Nanobody design against the quinol monooxygenase YgiN from Flavobacteriaceae

Target sequence: MALVEVRSNKRSEFLNIMQEVALKTKEDHYCEKFEIYQDVENENIFSFFGSWKNPNGFRMHLKSDQFTMVLIALKLLKKNPEIRYFKNQMTMGIHGLKELRNILQAH

Starting nanobody, numbered sequentially along the chain: EVQLVESGGGLVQAGGSLRLFCAASGFTISDYLIAWLRQAPGKRREWVALILSDGEAGYADSVKDRFTISRDNAKNTVSLQMNSLKPEDTAIYFCARMQGRPYSLWGQGTQVTVSS

The predicted pose of the binder on its target:
């Protein structure tokens, strides 16, 4: 996951690069998801969420031409990006969150 | 009418050099992200290089340190200097403008053939 703030005069150019990145990344057999989100309160803030079937698939993505495009697009940012890598993470649906809420409220 | 036209392709021996040109008409090339792509026979079109509106450049791994993209704002052109050419660089080379879609405007392409 990456959280970025783009310079306001570079937003269109940033999106043009990242739309190509998304298309190429989704062609990767090991890519399960690659999504681009824009903050509803600040149009210059974006988040990117990608997941790969296994760590080797992600490592191959890091060597790819579309990742080179990501590195180029980062030049358009206002400040350094927040980039987070997750491995073996826990997932829970809304049921899991409601269950946790019930536990927390009992105390 | 907005248009991109490639030129400078040809036949060259392995290890040689070529310079490709991309001329824009109907728009100011420095206002846009411009990319070079190539398509070898029977293969998918692949990205080669791009140049941002501020002049920052990036390259595919297969061409890094051999190819250089540059822009001449006065002539409204982007060029691709190709050095140390290999037979696997044989392809039709296209320049493209990225706007609203990944590649919204294409040139006709210029053939580069590298013989061993």
């Amino acid at each position: 996951m990456a959280l970025v703030e783009v310079r306001s005069n570079k937003r269109s150019e940033f999106l043009n690069i990242m739309q190509e990145v998304a298309l190429k990344t989704k062609e990767d057999h090991y890519c399960e998801k690659f999504e681009i989100y824009q903050d509803v309160e600040n149009e210059n803030i974006f988040s990117f969420f990608g997941s790969w079937k296994n760590p080797n698939g992600f490592r191959m993505h890091l060597k790819s031409d579309q990742f080179t495009m990501v590195l180029i697009a980062l030049k358009l940012l206002k400040k350094n990006p927040e980039i987070r890598y997750f491995k073996n993470q826990m997932t829970m649906g809304i049921h899991g969150l409601k269950e946790l809420r019930n536990i927390l409220q009992a105390h | 009418e907005v248009q991109l036209v490639e030129s400078g392709g040809g036949l060259v021996q392995a290890g040689g050099s070529l310079r490709l040109f991309c001329a824009a008409s109907g728009f100011t090339i420095s206002d846009y992200l411009i990319a070079w792509l190539r398509q070898a026979p029977g293969k998918r079109r692949e990205w080669v290089a791009l140049i941002l509106s501020d002049g920052e450049a990036g390259y595919a791994d297969s061409v890094k340190d051999r190819f250089t993209i540059s822009r001449d704002n006065a002539k409204n052109t982007v060029s691709l200097q190709m050095n140390s050419l290999k037979p696997e660089d044989t392809a039709i080379y296209f320049c493209a403008r990225m706007q609203g879609r990944p590649y919204s405007l294409w040139g006709q392409g210029t053939q580069v053939t590298v013989s061993s």

All structures and binding effects described here are predicted by computation, and none is measured in a laboratory.

1. Should the binder carry L33→A in CDR1 and S53→T in CDR2, its predicted affinity rises. A33 keeps leucine's contact with target E13 but no longer reaches I17, which binder L50 and M98 now cover. T53 retains serine's hydrogen bonds to target K10 and E13 and, with its extra methyl group, also packs against E13. Either mutation could be responsible, since they arrive together. The double mutant becomes the baseline.

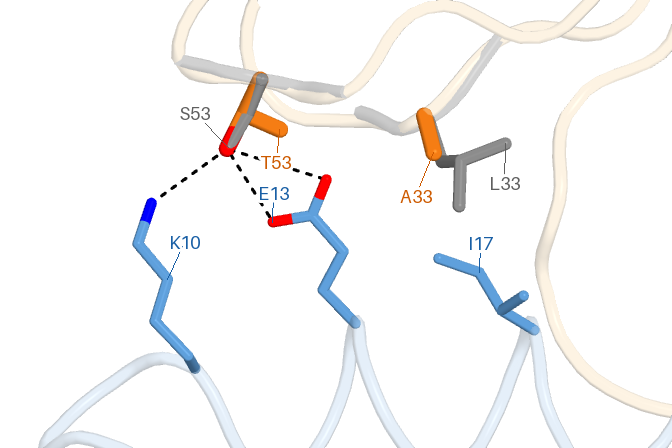
L33→A and S53→T beside target K10, E13 and I17, with old side chains in gray, new ones in orange and target residues in blue. These views use one predicted model apiece and draw its polar contacts as dashes; the text goes by what most predictions agree on, which may be fewer bonds.

2. With L52→F applied in CDR2, predicted binding is reduced. The ring keeps leucine's contacts with target E13, I72 and L76 and adds I17. New polar contacts form nearby, but binder T53 loses its hydrogen bond to target K10, and binder W47 and D61 lose their contacts with target D65. The ring probably fits only by shifting its neighbours. L52 stays.

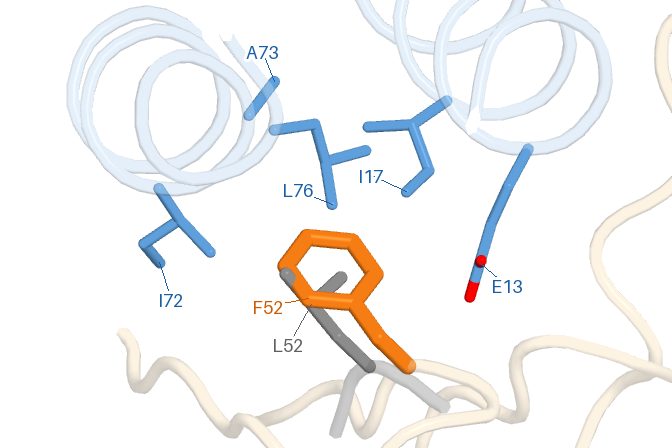
L52→F with target E13, I17, I72, A73 and L76.

3. Pairing L52→Y with M98→N in CDR3 greatly weakens predicted affinity. In the baseline, L52 lies against target E13, I72 and L76, while M98 touches target I17 and makes a backbone hydrogen bond to N16. The mutant has no reliably modelled binding arrangement. A bulky ring at 52 or a polar amide facing I17 could each be costly, but their effects cannot be separated. Neither is kept.

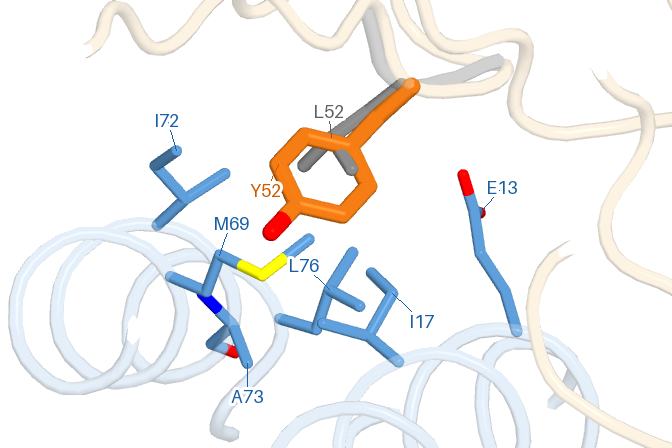
L52→Y, laid onto the baseline's pose, with target E13, I17, M69, I72, A73 and L76.

4. Should the binder carry G100→Y in CDR3, its predicted affinity falls. The backbone hydrogen bond to target N16 survives, and the ring gains contact with Q19. However, binder M98 comes away from target I17, and binder Y103 stops packing against target E20. Accommodating the ring seems to cost the loop more than it gains, so G100 remains.

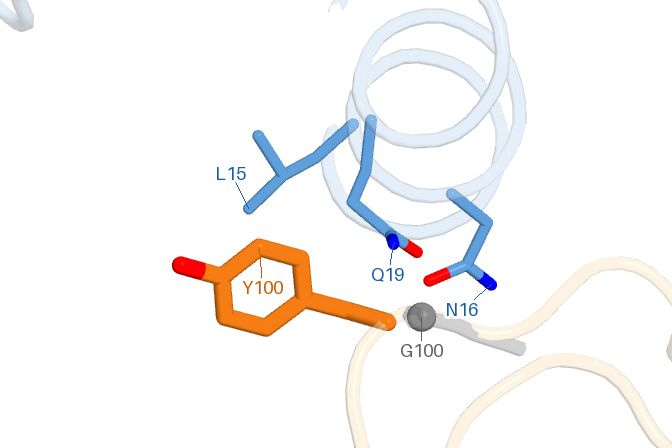
G100→Y with target L15, N16 and Q19.

5. With G58→P applied in CDR2, binding is expected to be greatly reduced. Glycine only grazes target I72, and the mutant cannot be placed on the target with confidence. Proline restricts the backbone, removes an amide hydrogen and adds bulk, any of which might disturb a closely fitted position. The baseline keeps G58.

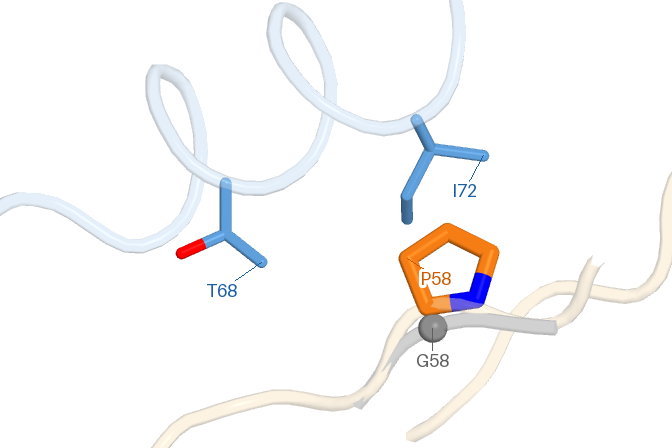
G58→P, laid onto the baseline's pose, with target T68 and I72.

6. The mutation L52→I improves predicted affinity. Isoleucine gives up leucine's contact with target E13 while staying on the hydrophobic pair I72 and L76. Meanwhile binder A33 reaches target I17, and binder D54 forms salt bridges with target R7 and K10. The two side chains are the same size, so a different branching point may let the loop settle better in this setting. I52 joins the baseline.

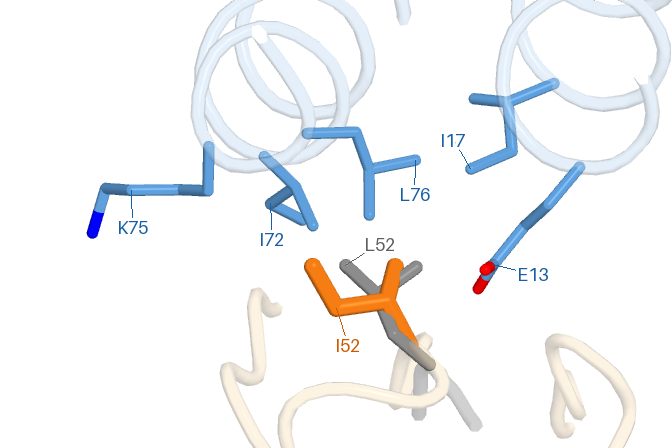
L52→I with target E13, I17, I72, K75 and L76.

7. Should the binder carry G100→R, its modelled affinity drops. Like glycine, arginine makes a backbone hydrogen bond to target N16, and its long, charged side chain finds no steady partner. The contacts do not explain the loss, although a large residue again fares poorly here. G100 is retained.

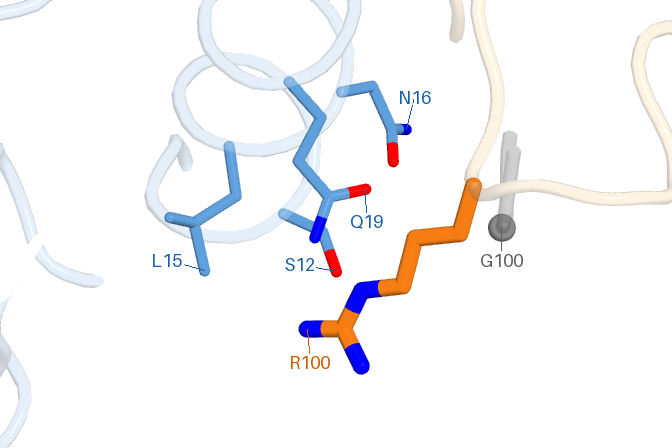
G100→R with target S12, L15, N16 and Q19.

8. With E56→D applied in CDR2, predicted binding is roughly maintained. Both acids rest against target K75, and neither forms a salt bridge with it. Shortening the side chain by one carbon preserves the contact and the charge, which plausibly explains the small effect. The baseline keeps E56.

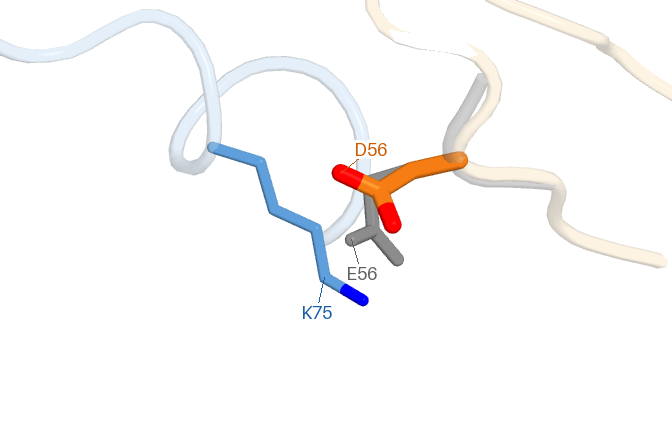
E56→D with target K75.

9. In CDR1, S30→G leaves predicted affinity essentially as it is. Neither residue makes lasting contact with the target. Removing the serine side chain therefore breaks no steady interaction across the interface, and any added loop flexibility appears to matter little. S30 stays.

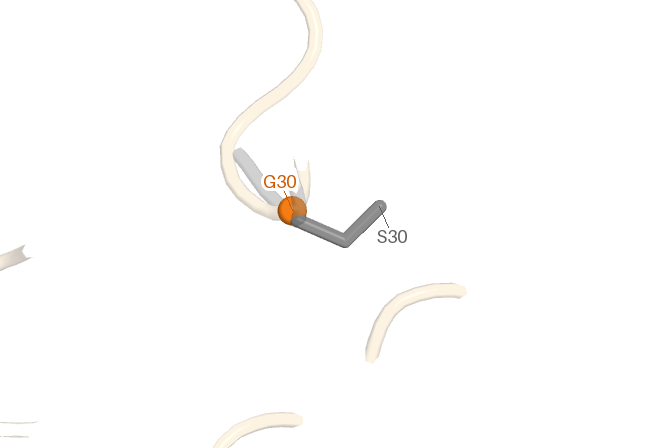
S30→G, with no target residue close enough to be drawn.

10. Should the binder carry E56→Y, its predicted affinity holds about steady. Tyrosine keeps the contact with target K75 and extends to I72. Losing the negative charge brings no evident penalty, and the additional packing brings no evident reward. Position 56 seems tolerant of quite different chemistry, and the baseline is unchanged.

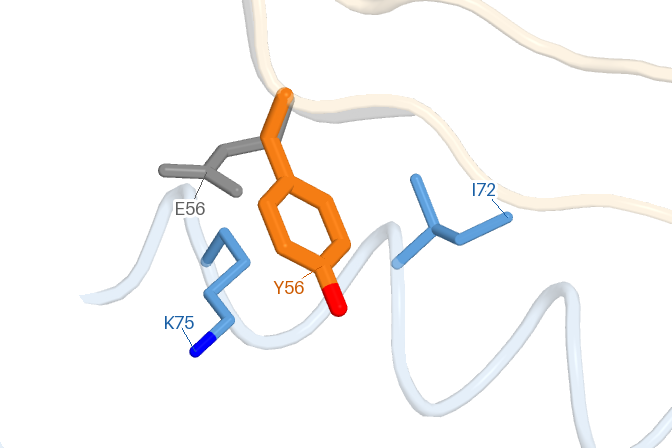
E56→Y with target I72 and K75.

11. With A33→R applied, predicted binding is sharply reduced. Alanine sits against target E13 and I17. Arginine still touches I17, forms salt bridges with E13 and E20, and hydrogen-bonds to N16, but it does so with the nanobody in a different orientation. The original arrangement probably cannot house such a long, charged side chain. Attractive new contacts need not repay the loss of a good overall fit, and A33 is kept.

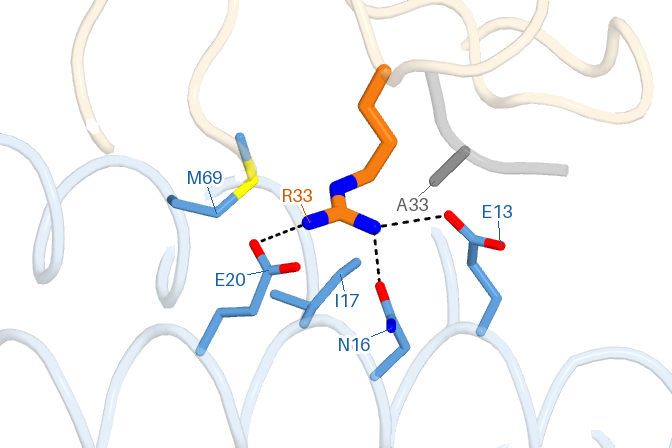
A33→R with target E13, N16, I17, E20 and M69.

12. The CDR2 mutation L50→Y greatly weakens predicted affinity. Leucine spans target I17 and I72, linking hydrophobic residues from two helical stretches. With tyrosine, no dependable model of the complex emerges. The likely reason is that a rigid ring tipped with a hydroxyl is too large or too polar for this space. L50 remains.

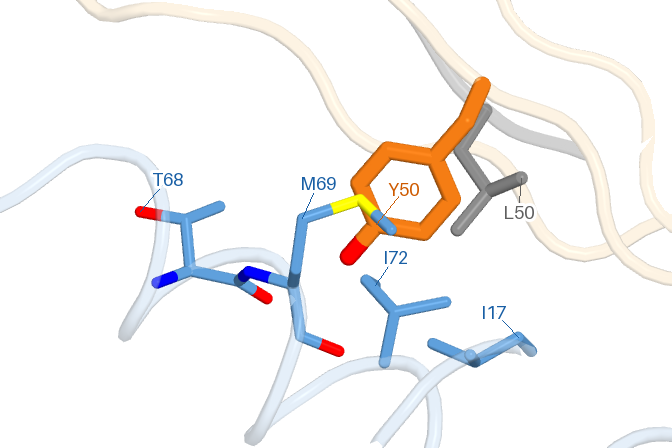
L50→Y with target I17, T68, M69 and I72.

13. Should the binder carry D54→I in CDR2, its affinity is predicted to rise. Aspartate forms salt bridges with R7 and K10 in a target loop. Isoleucine gives these up and lies against K75 and L76 on a target helix, extending the hydrophobic contact made by binder I52. Exposed salt bridges compete with water and often contribute little, so covering L76 and the hydrocarbon portion of K75 is plausibly worth more. I54 enters the baseline.

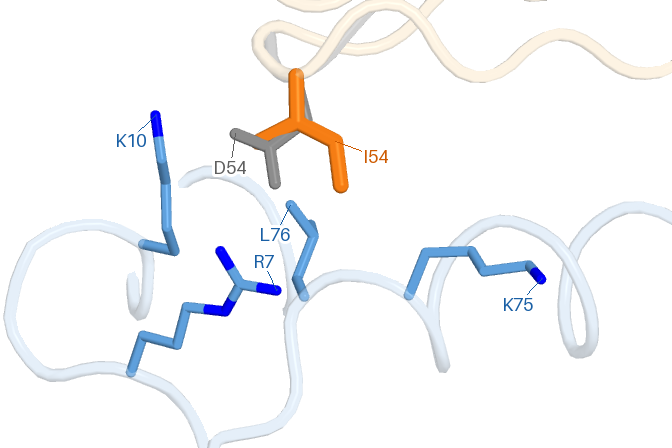
D54→I with target R7, K10, K75 and L76.

14. With G58→L applied, modelled binding is greatly reduced. Where glycine only brushes target I72, leucine presses against both T68 and I72. Binder W47, in the framework, loses those same two residues, and binder L50 loses target I17. The new side chain appears to act as a wedge, holding more useful residues away from the target. G58 stays.

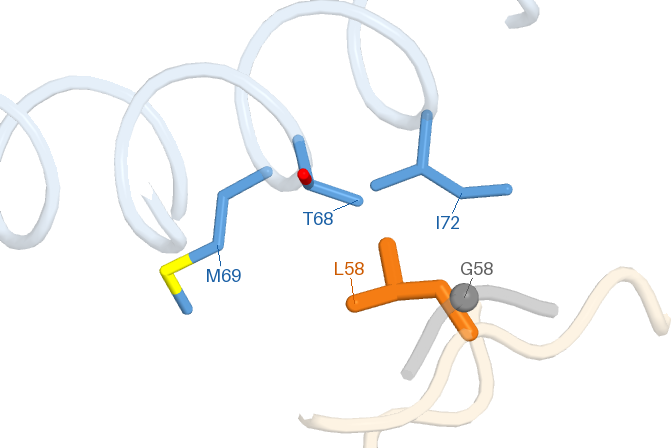
G58→L with target T68, M69 and I72.

15. Combining G58→F with G100→S weakens predicted affinity by a wide margin. S100 preserves the backbone hydrogen bond to target N16. F58 covers target D65, T68, M69 and I72, while binder W47 leaves D65, T68 and I72 and contacts E20 instead. Binder D61 also comes close to the like-charged target D65. The displacement of W47 resembles that seen with L58 and points to F58, though a contribution from S100 cannot be excluded. Both glycines are retained.

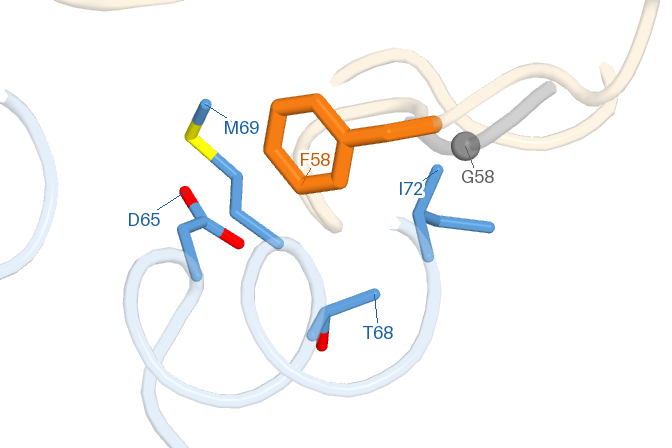
G58→F with target D65, T68, M69 and I72.

16. Should the binder carry the reversion I52→L, its predicted affinity stays about level. Both residues contact target I72 and L76. Isoleucine's earlier advantage came alongside salt bridges from binder D54, which has since been replaced, so that advantage may have depended on its neighbour. With I54 present, either branched side chain serves. The baseline keeps I52.

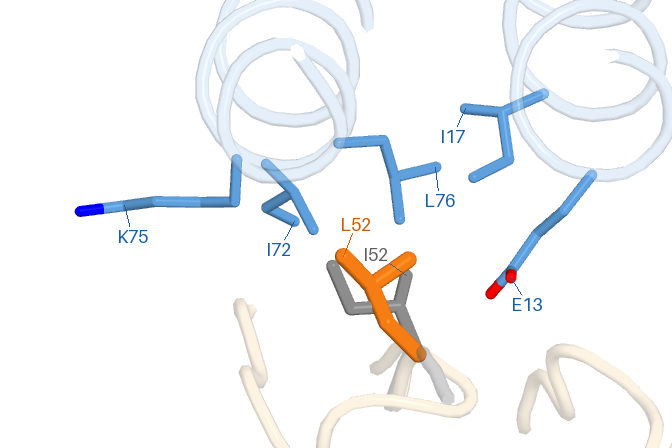
I52→L with target E13, I17, I72, K75 and L76.

17. With R101→G applied in CDR3, binding is expected to be largely maintained. Arginine makes only a glancing contact with target Q19, and glycine lies just within reach of Q19, E20 and L23. Since even a large charged side chain can be removed with little effect, it probably contributes little to the interface. R101 stays.

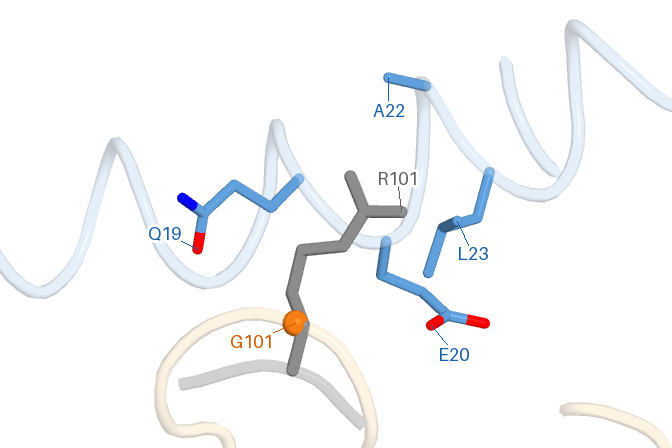
R101→G with target Q19, E20, A22 and L23.

18. The mutation G100→L weakens predicted affinity. Leucine keeps the backbone hydrogen bond to target N16 and adds packing against L15 and N16. As with tyrosine at this position, binder M98 loses target I17 and binder Y103 loses its packing on target E20. A local gain again seems to unsettle the rest of CDR3, and the mutant is set aside.

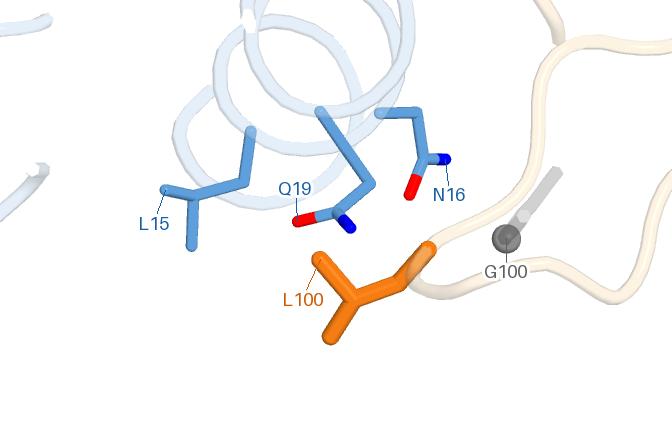
G100→L with target L15, N16 and Q19.

19. Should the binder carry G100→N, its predicted affinity holds roughly steady. Asparagine touches target N16 and Q19 only lightly, and the backbone hydrogen bond to N16 is absent. That bond therefore seems dispensable, particularly as the tyrosine, arginine and leucine mutants all keep it and fare worse. A compact polar residue may simply disturb the loop less. G100 remains in the baseline.

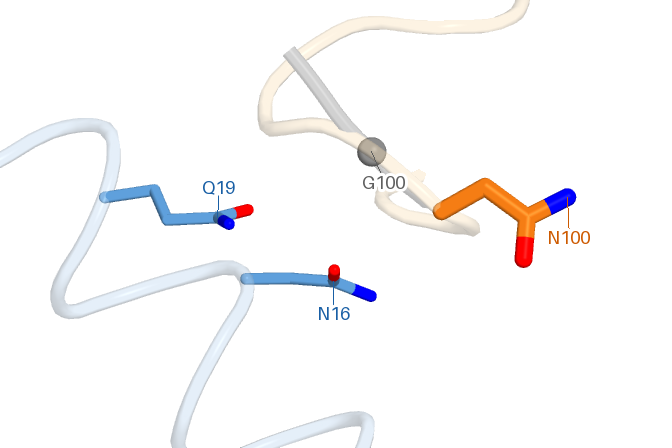
G100→N with target N16 and Q19.

The best design overall is the baseline established by mutant 13, carrying L33→A, L52→I, S53→T and D54→I. Its predicted binding is far better than that of the starting nanobody, and its interface is modelled with confidence.

Final sequence: EVQLVESGGGLVQAGGSLRLFCAASGFTISDYAIAWLRQAPGKRREWVALIITIGEAGYADSVKDRFTISRDNAKNTVSLQMNSLKPEDTAIYFCARMQGRPYSLWGQGTQVTVSS

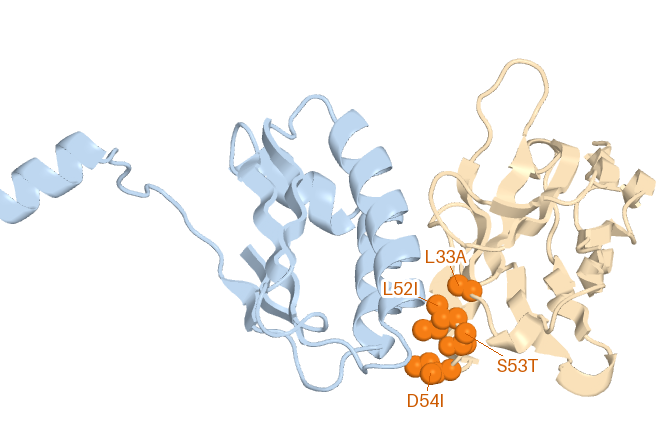
The whole final complex, with the target in pale blue, the binder in pale orange and the side chains that differ from the start as orange spheres.

The predictions favor a binder that covers the target's hydrophobic helical surface with closely fitted side chains. Framework W47 lies across target D65, T68, M69 and I72, and binder L50 bridges target I17 and I72. Binder position 52 suits isoleucine or leucine against target I72 and L76. At binder position 54, isoleucine against target K75 and L76 is preferred to a salt-bridging aspartate. Binder A33 and T53, favored as a pair, supply a small side chain beside target E13 and a hydroxyl-bearing residue that hydrogen-bonds to K10 and E13.

In CDR3, M98 rests on target N16 and I17 and Y103 on target E20, with glycine or asparagine suitable at position 100. The final model also has a salt bridge from binder R44 to target E27 and a backbone hydrogen bond between binder D61 and target D65, though neither is tested by mutation. Binder positions 30, 56 and 101 tolerate the substitutions tried.

The predictions argue against replacing binder G58, against the aromatic rings tried at 50 and 52, against arginine at 33, and against tyrosine, arginine or leucine at 100. Above all, they favor preserving the fit of W47, L50 and CDR3 over gaining contacts through a larger side chain that displaces them.